Q: How does a binder grip a surface where exposed hydrophobic side chains lie among charged ones, spread over helices and a strand? That is the problem posed by this site on the RRM domain of human RNA exonuclease 5.

The target sequence is: STVYAGPFSKNCNLRALKRLFKSFGPVQSMTFVLETRQPHLCIQYEVLEAAQLAIESLDGILVDGICIKVQRPVT

The starting nanobody is: EVQLLESGGGLVQPGGSLRLSCAASGFTFSNFVISWVRQAPGKGPEWVSGIGKGGGRAYYADSVKGRFTISRDNSKNTLYLQMNSLRAEDTAVYYCARPSLDIYGDDLLYRGQGTLVTVSS

Structure prediction before any mutation:
């Protein structure tokens, strides 16, 4: 199950972000996505419920002063 | 001040049971998804279980499904982990964790100091 998160600052702390997203369940992969002007993360969780918890917890929070969106891919 | 305080760990024989508690203070507990994470000696952290804000959504790692039950009591600001049919591989320090909403620096999670569970003959 895939989650798309961002935007993040160009100077974001990737180690901290990895720890944050892994706290919701086992992660299959986590990659930077540069399809926009600002970095985003694409997180593949092993279970759908972990993806749902991450969205429920993190959508709309402030990271480095930027309000981020955490959602399933819309494409 | 955000505080998470784990308790209930101890020494238990294989096949035994323990109930862990996590007492939360300094934040609106009902507004957060909370997880149990464990760290065995010499290993990295392993996600164990997570629970949604209202307690209706509970999820488990495959290694603990059918043996562990996560629950929460929002009126008591407390998270629980009921652990049954314990095995030696369950030996670890157990932490409860929530996301930090003020995300700066290297640590985006609040967690407590942990409670040690030892499963040994």
């Amino acid at each position: 199950s895939t989650v798309y998160a961002g935007p993040f600052s160009k100077n974001c702390n990737l180690r901290a972000l990895k720890r944050l997203f892994k706290s919701f369940g086992p992660v299959q992969s986590m990659t930077f996505v540069l399809e926009t002007r600002q970095p985003h993360l694409c997180i593949q969780y092993e279970v759908l419920e972990a993806a749902q918890l991450a969205i429920e917890s993190l959508d709309g929070i402030l990271v480095d002063g930027i309000c981020i969106k955490v959602q399933r891919p819309v494409t | 001040e955000v505080q998470l305080l784990e308790s209930g760990g101890g020494l238990v024989q294989p096949g035994g049971s323990l109930r862990l508690s996590c007492a939360a203070s300094g934040f609106t507990f009902s507004n957060f998804v909370i997880s149990w994470v464990r760290q065995a000696p010499g290993k990295g952290p392993e996600w164990v279980s997570g629970i949604g804000k209202g307690g209706g959504r509970a999820y488990y790692a495959d290694s603990v499904k059918g043996r562990f039950t996560i629950s929460r009591d929002n009126s008591k600001n407390t998270l629980y982990l009921q652990m049954n049919s314990l095995r030696a591989e369950d030996t670890a320090v157990y932490y409860c964790a929530r996301p930090s909403l003020d995300i700066y620096g290297d640590d985006l999670l609040y967690r407590g100091q942990g409670t040690l569970v030892t499963v040994s003959s």

A: It has to cover the greasy groups without stranding charges away from water. The structures and binding outcomes discussed here all come from computation, not measurement. Numbering runs sequentially along each chain, not by an antibody scheme. Each variant is compared with the template, the best design so far. Initially that is the starting nanobody, which has no reliably predicted position on the target.

Q: Is the L101T + L108V variant, with both mutations in CDR3, worse at binding than the template?

A: No, it is predicted to be far better, and becomes the template. A defined complex emerges: binder Thr101 rests on target Ile61 and forms a backbone hydrogen bond with Leu62, while binder Val108 meets the target's helical Ala16, Arg19 and Leu20. Shorter side chains may fit more easily, but neither mutation can be credited alone.

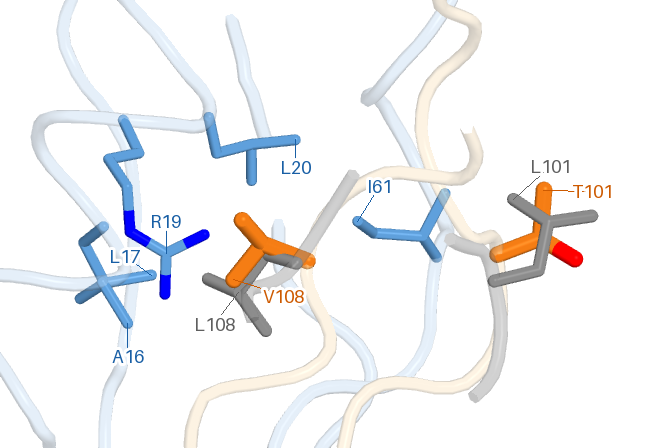
L101T + L108V near target Ala16, Arg19, Leu20 and Ile61, with old side chains gray, new ones orange and target residues blue. The close-ups each come from a single predicted structure, whose polar contacts are dashed; some don't hold up in repeat predictions, and the text doesn't count them.

Q: Suppose G105D is present in CDR3. Does the nanobody become a poorer binder?

A: No, it is modelled as about equally good, and the template stays. Aspartate keeps glycine's backbone hydrogen bond to target Asp64, which may explain the tolerance, although packing is lost between binder Arg57 and target Leu53, and between binder Ile103 and target Leu20.

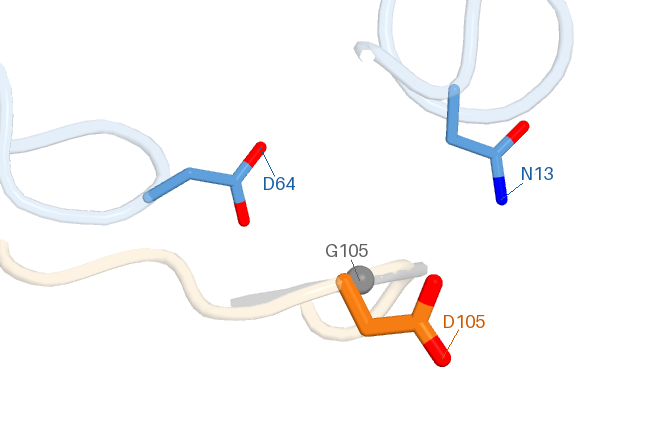
G105D with target Asn13 and Asp64.

Q: True or false: the CDR3 variant I103D binds less tightly than the template.

A: True, far less tightly in the prediction. Binder Ile103 lies against target Leu20 and Val63 and pairs its backbone with Leu62 and Asp64. With aspartate, no dependable complex emerges, probably because burying a charge among hydrophobic groups is costly.

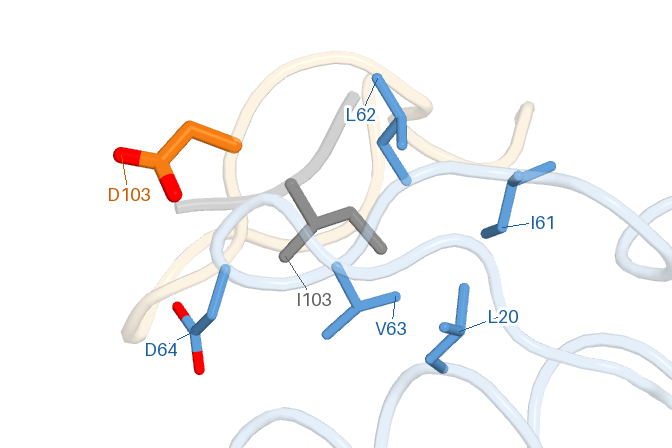
I103D with target Leu20 and Ile61 through Asp64.

Q: How does G105L affect the thermodynamic favourability of binding?

A: Computed favourability goes down. Glycine's backbone bond to target Asp64 disappears, and leucine only grazes target Ala16. Binder Arg57, Thr101 and Ile103 all lose packing, suggesting that the hydrophobic bulk shifts the loop for little return.

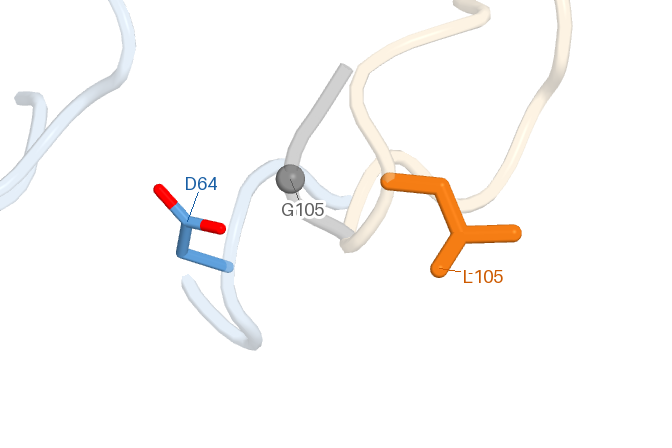
G105L with target Asp64.

Q: Is V108M + L109H, in CDR3, worse at binding than the template?

A: Yes, it is predicted to be far worse. Binder Val108 and Leu109 cover the target helix at Ala16, Arg19, Leu20 and Ser23, whereas the variant cannot be placed with confidence. The longer methionine may crowd that helix, but its effect is not separated from histidine's.

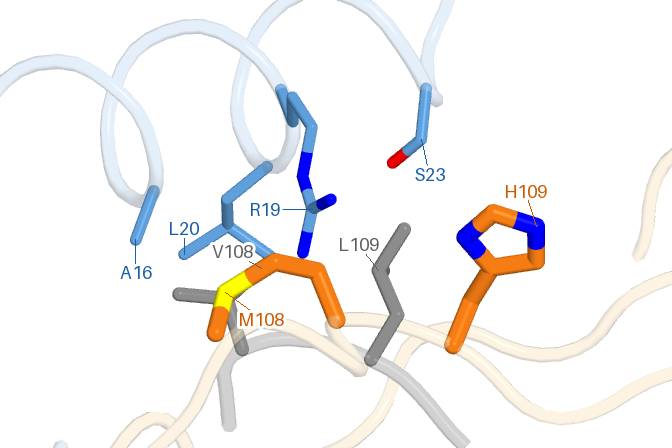
V108M + L109H with target Ala16, Arg19, Leu20 and Ser23.

Q: Suppose R57S + V108P alters CDR2 and CDR3 together. Is that a poorer binder?

A: Yes, a poorer one is expected. Binder Arg57 has a salt bridge to target Glu56, a hydrogen bond to Gln52 and packing against Leu53; serine makes no lasting contact. Proline keeps valine's three partners. This points toward the missing arginine, though proline's constrained backbone could also matter.

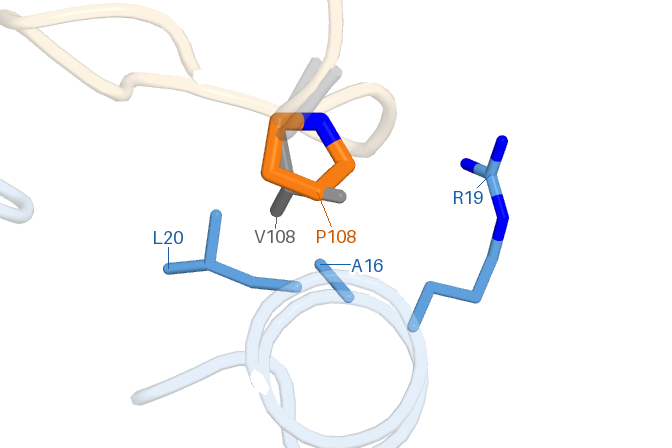
V108P with target Ala16, Arg19 and Leu20.

Q: True or false: V33I, in CDR1, loosens binding.

A: True, and the predicted loss is large. Binder Val33 sits against target Phe24 and Leu53, and with isoleucine the nanobody's placement becomes uncertain. Only one carbon is added, so the space is probably already full.

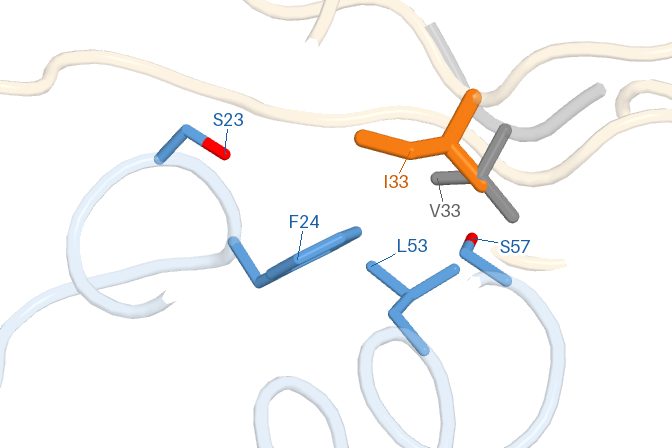
V33I with target Ser23, Phe24, Leu53 and Ser57.

Q: What happens to the favourability of binding with R57V?

A: It falls in the prediction. Valine touches target Glu49, Gln52 and Leu53 but cannot supply arginine's salt bridge or hydrogen bond. Binder Tyr59 and Tyr104 gain contacts, while Ser35, Trp47 and Pro99 lose some. Nonpolar packing seems an inadequate substitute for the charge pair.

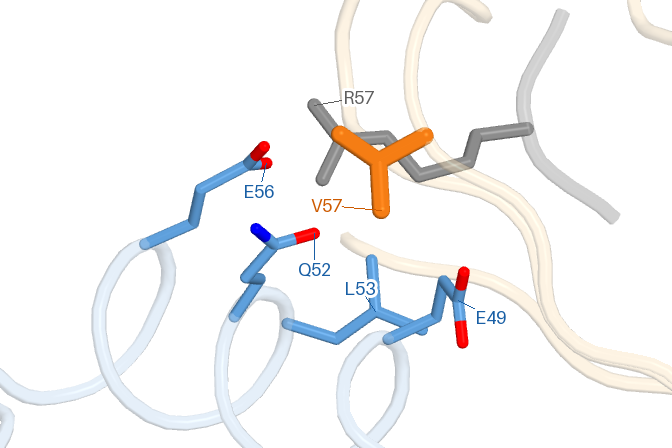
R57V with target Glu49, Gln52, Leu53 and Glu56.

Q: Is the V108I variant worse at binding than the template?

A: Yes, it is computed to be far worse. Isoleucine still meets target Ala16, Arg19 and Leu20, but binder Thr101 leaves target Ile61, and binder Asp106 loses its backbone hydrogen bond to target Arg19. The extra bulk may displace the rest of CDR3.

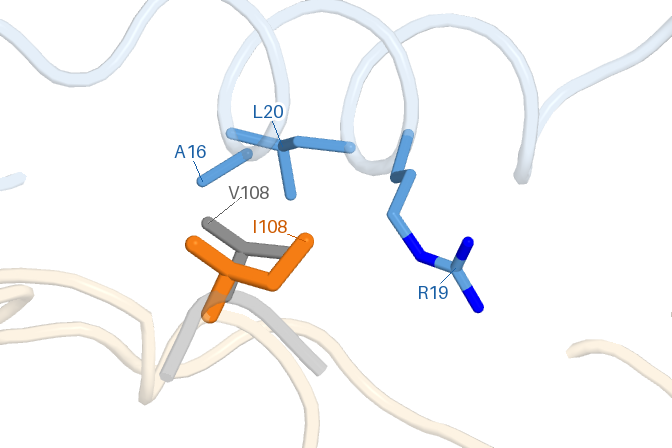
V108I with target Ala16, Arg19 and Leu20.

Q: Suppose CDR3 carries Y104R. Does the binder become poorer?

A: No, it is predicted to be better, and this variant becomes the template. Tyrosine lies against target Asp64, while arginine only brushes it, so direct contacts do not explain the gain. Longer-range attraction to that acidic residue is one possibility.

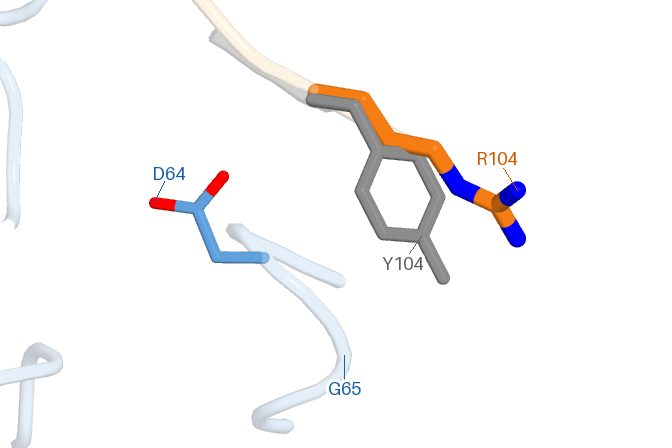
Y104R with target Asp64 and Gly65.

Q: True or false: on this new template, V108I makes binding less tight.

A: True, modelled binding weakens, though less severely than before. Isoleucine again keeps valine's partners, and this time binder Tyr59 loses its packing against target Phe24. In both backgrounds, the larger residue appears to be accommodated at a cost elsewhere.

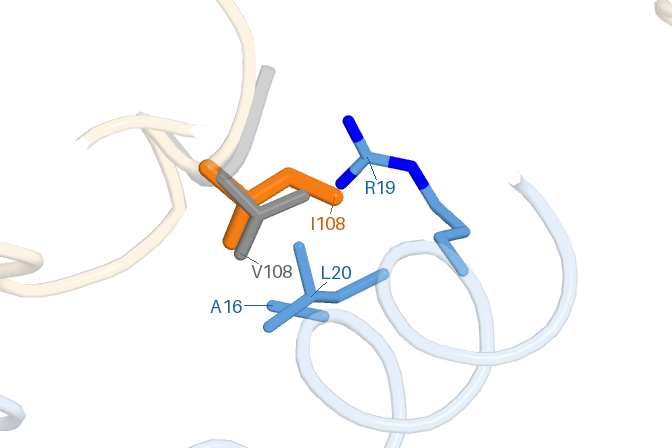
V108I beside target Ala16, Arg19 and Leu20.

Q: How is binding favourability affected by Y59F + L109H, in CDR2 and CDR3?

A: It is expected to go down. Without its hydroxyl, binder residue 59 loses a hydrogen bond to the backbone of target Phe24, along with its packing there. Histidine keeps leucine's contact with target Ser23, adds a hydrogen bond to it and reaches Leu20. Binder Asp62 also comes near the like-charged target Glu46. The lost bond and the repulsion may outweigh the gains, but neither mutation is tested alone.

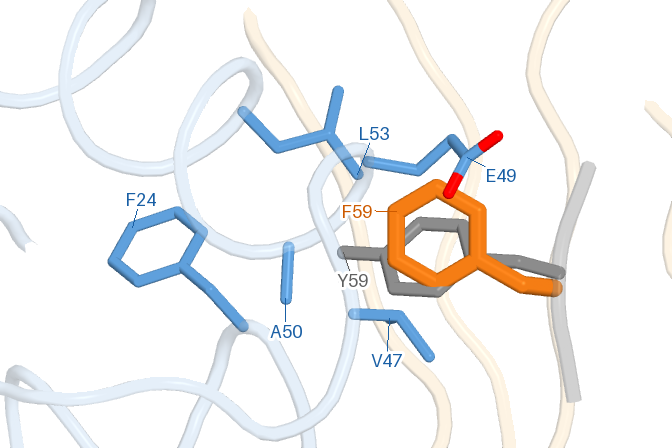
Y59F with target Phe24, Val47, Glu49, Ala50 and Leu53.

Q: Is L109D worse at binding than the template?

A: Yes, far worse by prediction. Leucine leans on target Ser23, whereas aspartate finds no stable partner. The salt bridge from binder Arg57 to target Glu56 also goes, as does the packing of binder Tyr59 against target Phe24. A short, strongly hydrated acid is presumably a poor cover for this helix.

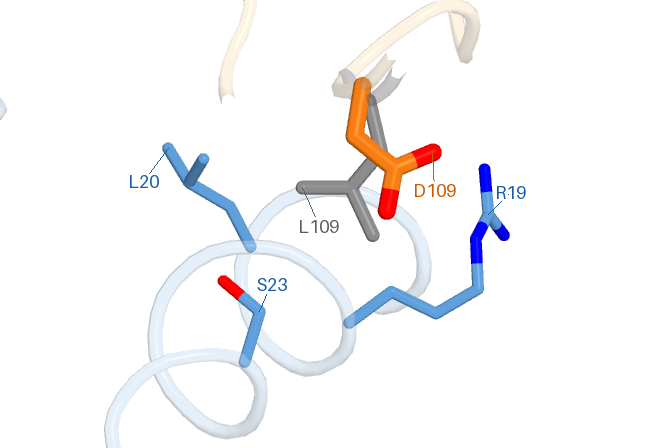
L109D with target Arg19, Leu20 and Ser23.

Q: Suppose T101G is introduced. Is the result a poorer binder?

A: Yes, it is modelled as poorer. Glycine retains the backbone bond with target Leu62 but has no side chain to lay against Ile61, and binder Tyr59 loses packing with target Phe24. Threonine probably contributes both contact and stiffness along the target strand.

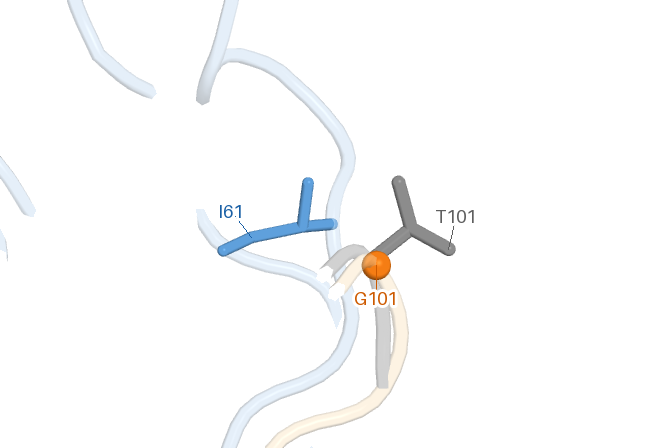
T101G with target Ile61.

Q: True or false: S100R, in CDR3, binds less tightly than the template.

A: False; it is predicted to bind more tightly and becomes the template. Serine and arginine both merely skim target Ile61, so the contacts offer no explanation. A positive charge might help balance the aspartates in the binder's own loop.

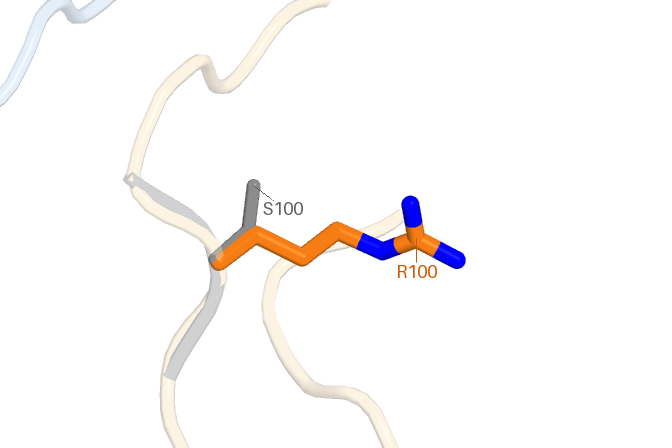
S100R in close-up, with no target residue near enough to be drawn.

Q: How does R57Y affect the favourability of binding?

A: Computed favourability drops. Tyrosine spreads over target Glu49, Gln52, Leu53 and Glu56 and hydrogen-bonds to Glu56, while binder Lys53 gains a bond to that residue's backbone. Yet arginine's salt bridge and its bond to target Gln52 are gone, suggesting that charge matters more here than coverage.

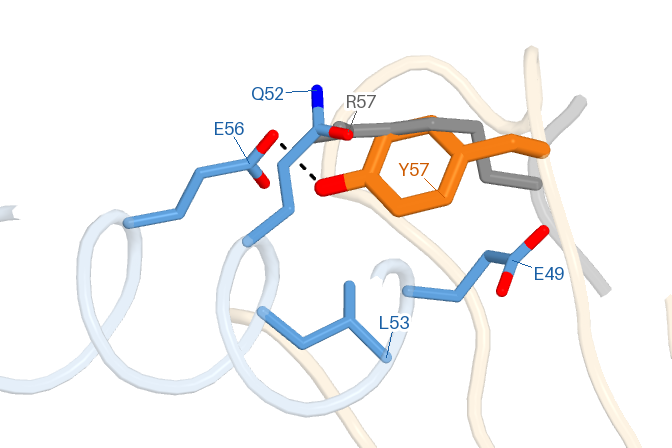
R57Y with target Glu49, Gln52, Leu53 and Glu56.

Q: Which variant ranks highest overall?

A: The one carrying S100R + L101T + Y104R + L108V. It is predicted to bind far better than the starting nanobody, with moderate confidence in the modelled interface.

Its sequence is: EVQLLESGGGLVQPGGSLRLSCAASGFTFSNFVISWVRQAPGKGPEWVSGIGKGGGRAYYADSVKGRFTISRDNSKNTLYLQMNSLRAEDTAVYYCARPRTDIRGDDVLYRGQGTLVTVSS

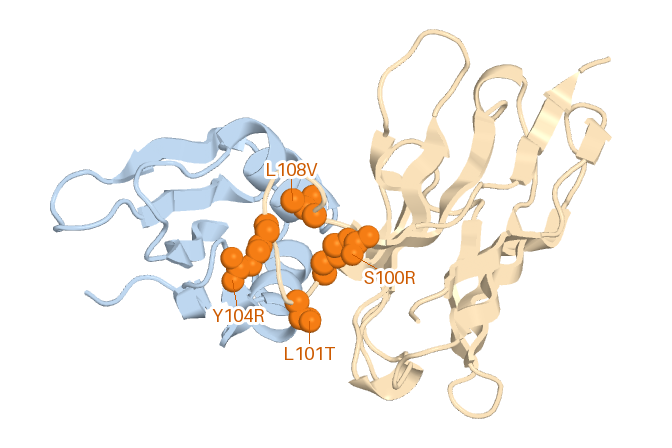
The whole final complex, with the target pale blue, the binder pale orange and side chains that differ from the start as orange spheres.

Q: What does this target want from a binder?

A: The predictions favour closely sized nonpolar side chains against the helices: binder Val33 on target Phe24 and Leu53, binder Val108 on target Ala16, Arg19 and Leu20, and binder Leu109 on target Ser23. Binder Trp47 and Pro99 help surround target Phe24. Along the strand, they favour backbone pairing through binder Thr101 and Ile103, whose branched side chains cover target Ile61 and Val63.

Among polar groups, they favour binder Arg57 paired with target Glu56, and probably the Tyr59 hydroxyl, alongside hydrogen bonds from binder Ser35 and Asp106 to target Ser23 and Arg19. Arginines at binder positions 100 and 104 are preferred despite little direct contact.

They argue against enlarging binder positions 33 or 108, putting aspartate at 103 or 109, placing leucine at 105, removing the side chain at 101, or trading Arg57 for a neutral residue, even one that touches more of the target.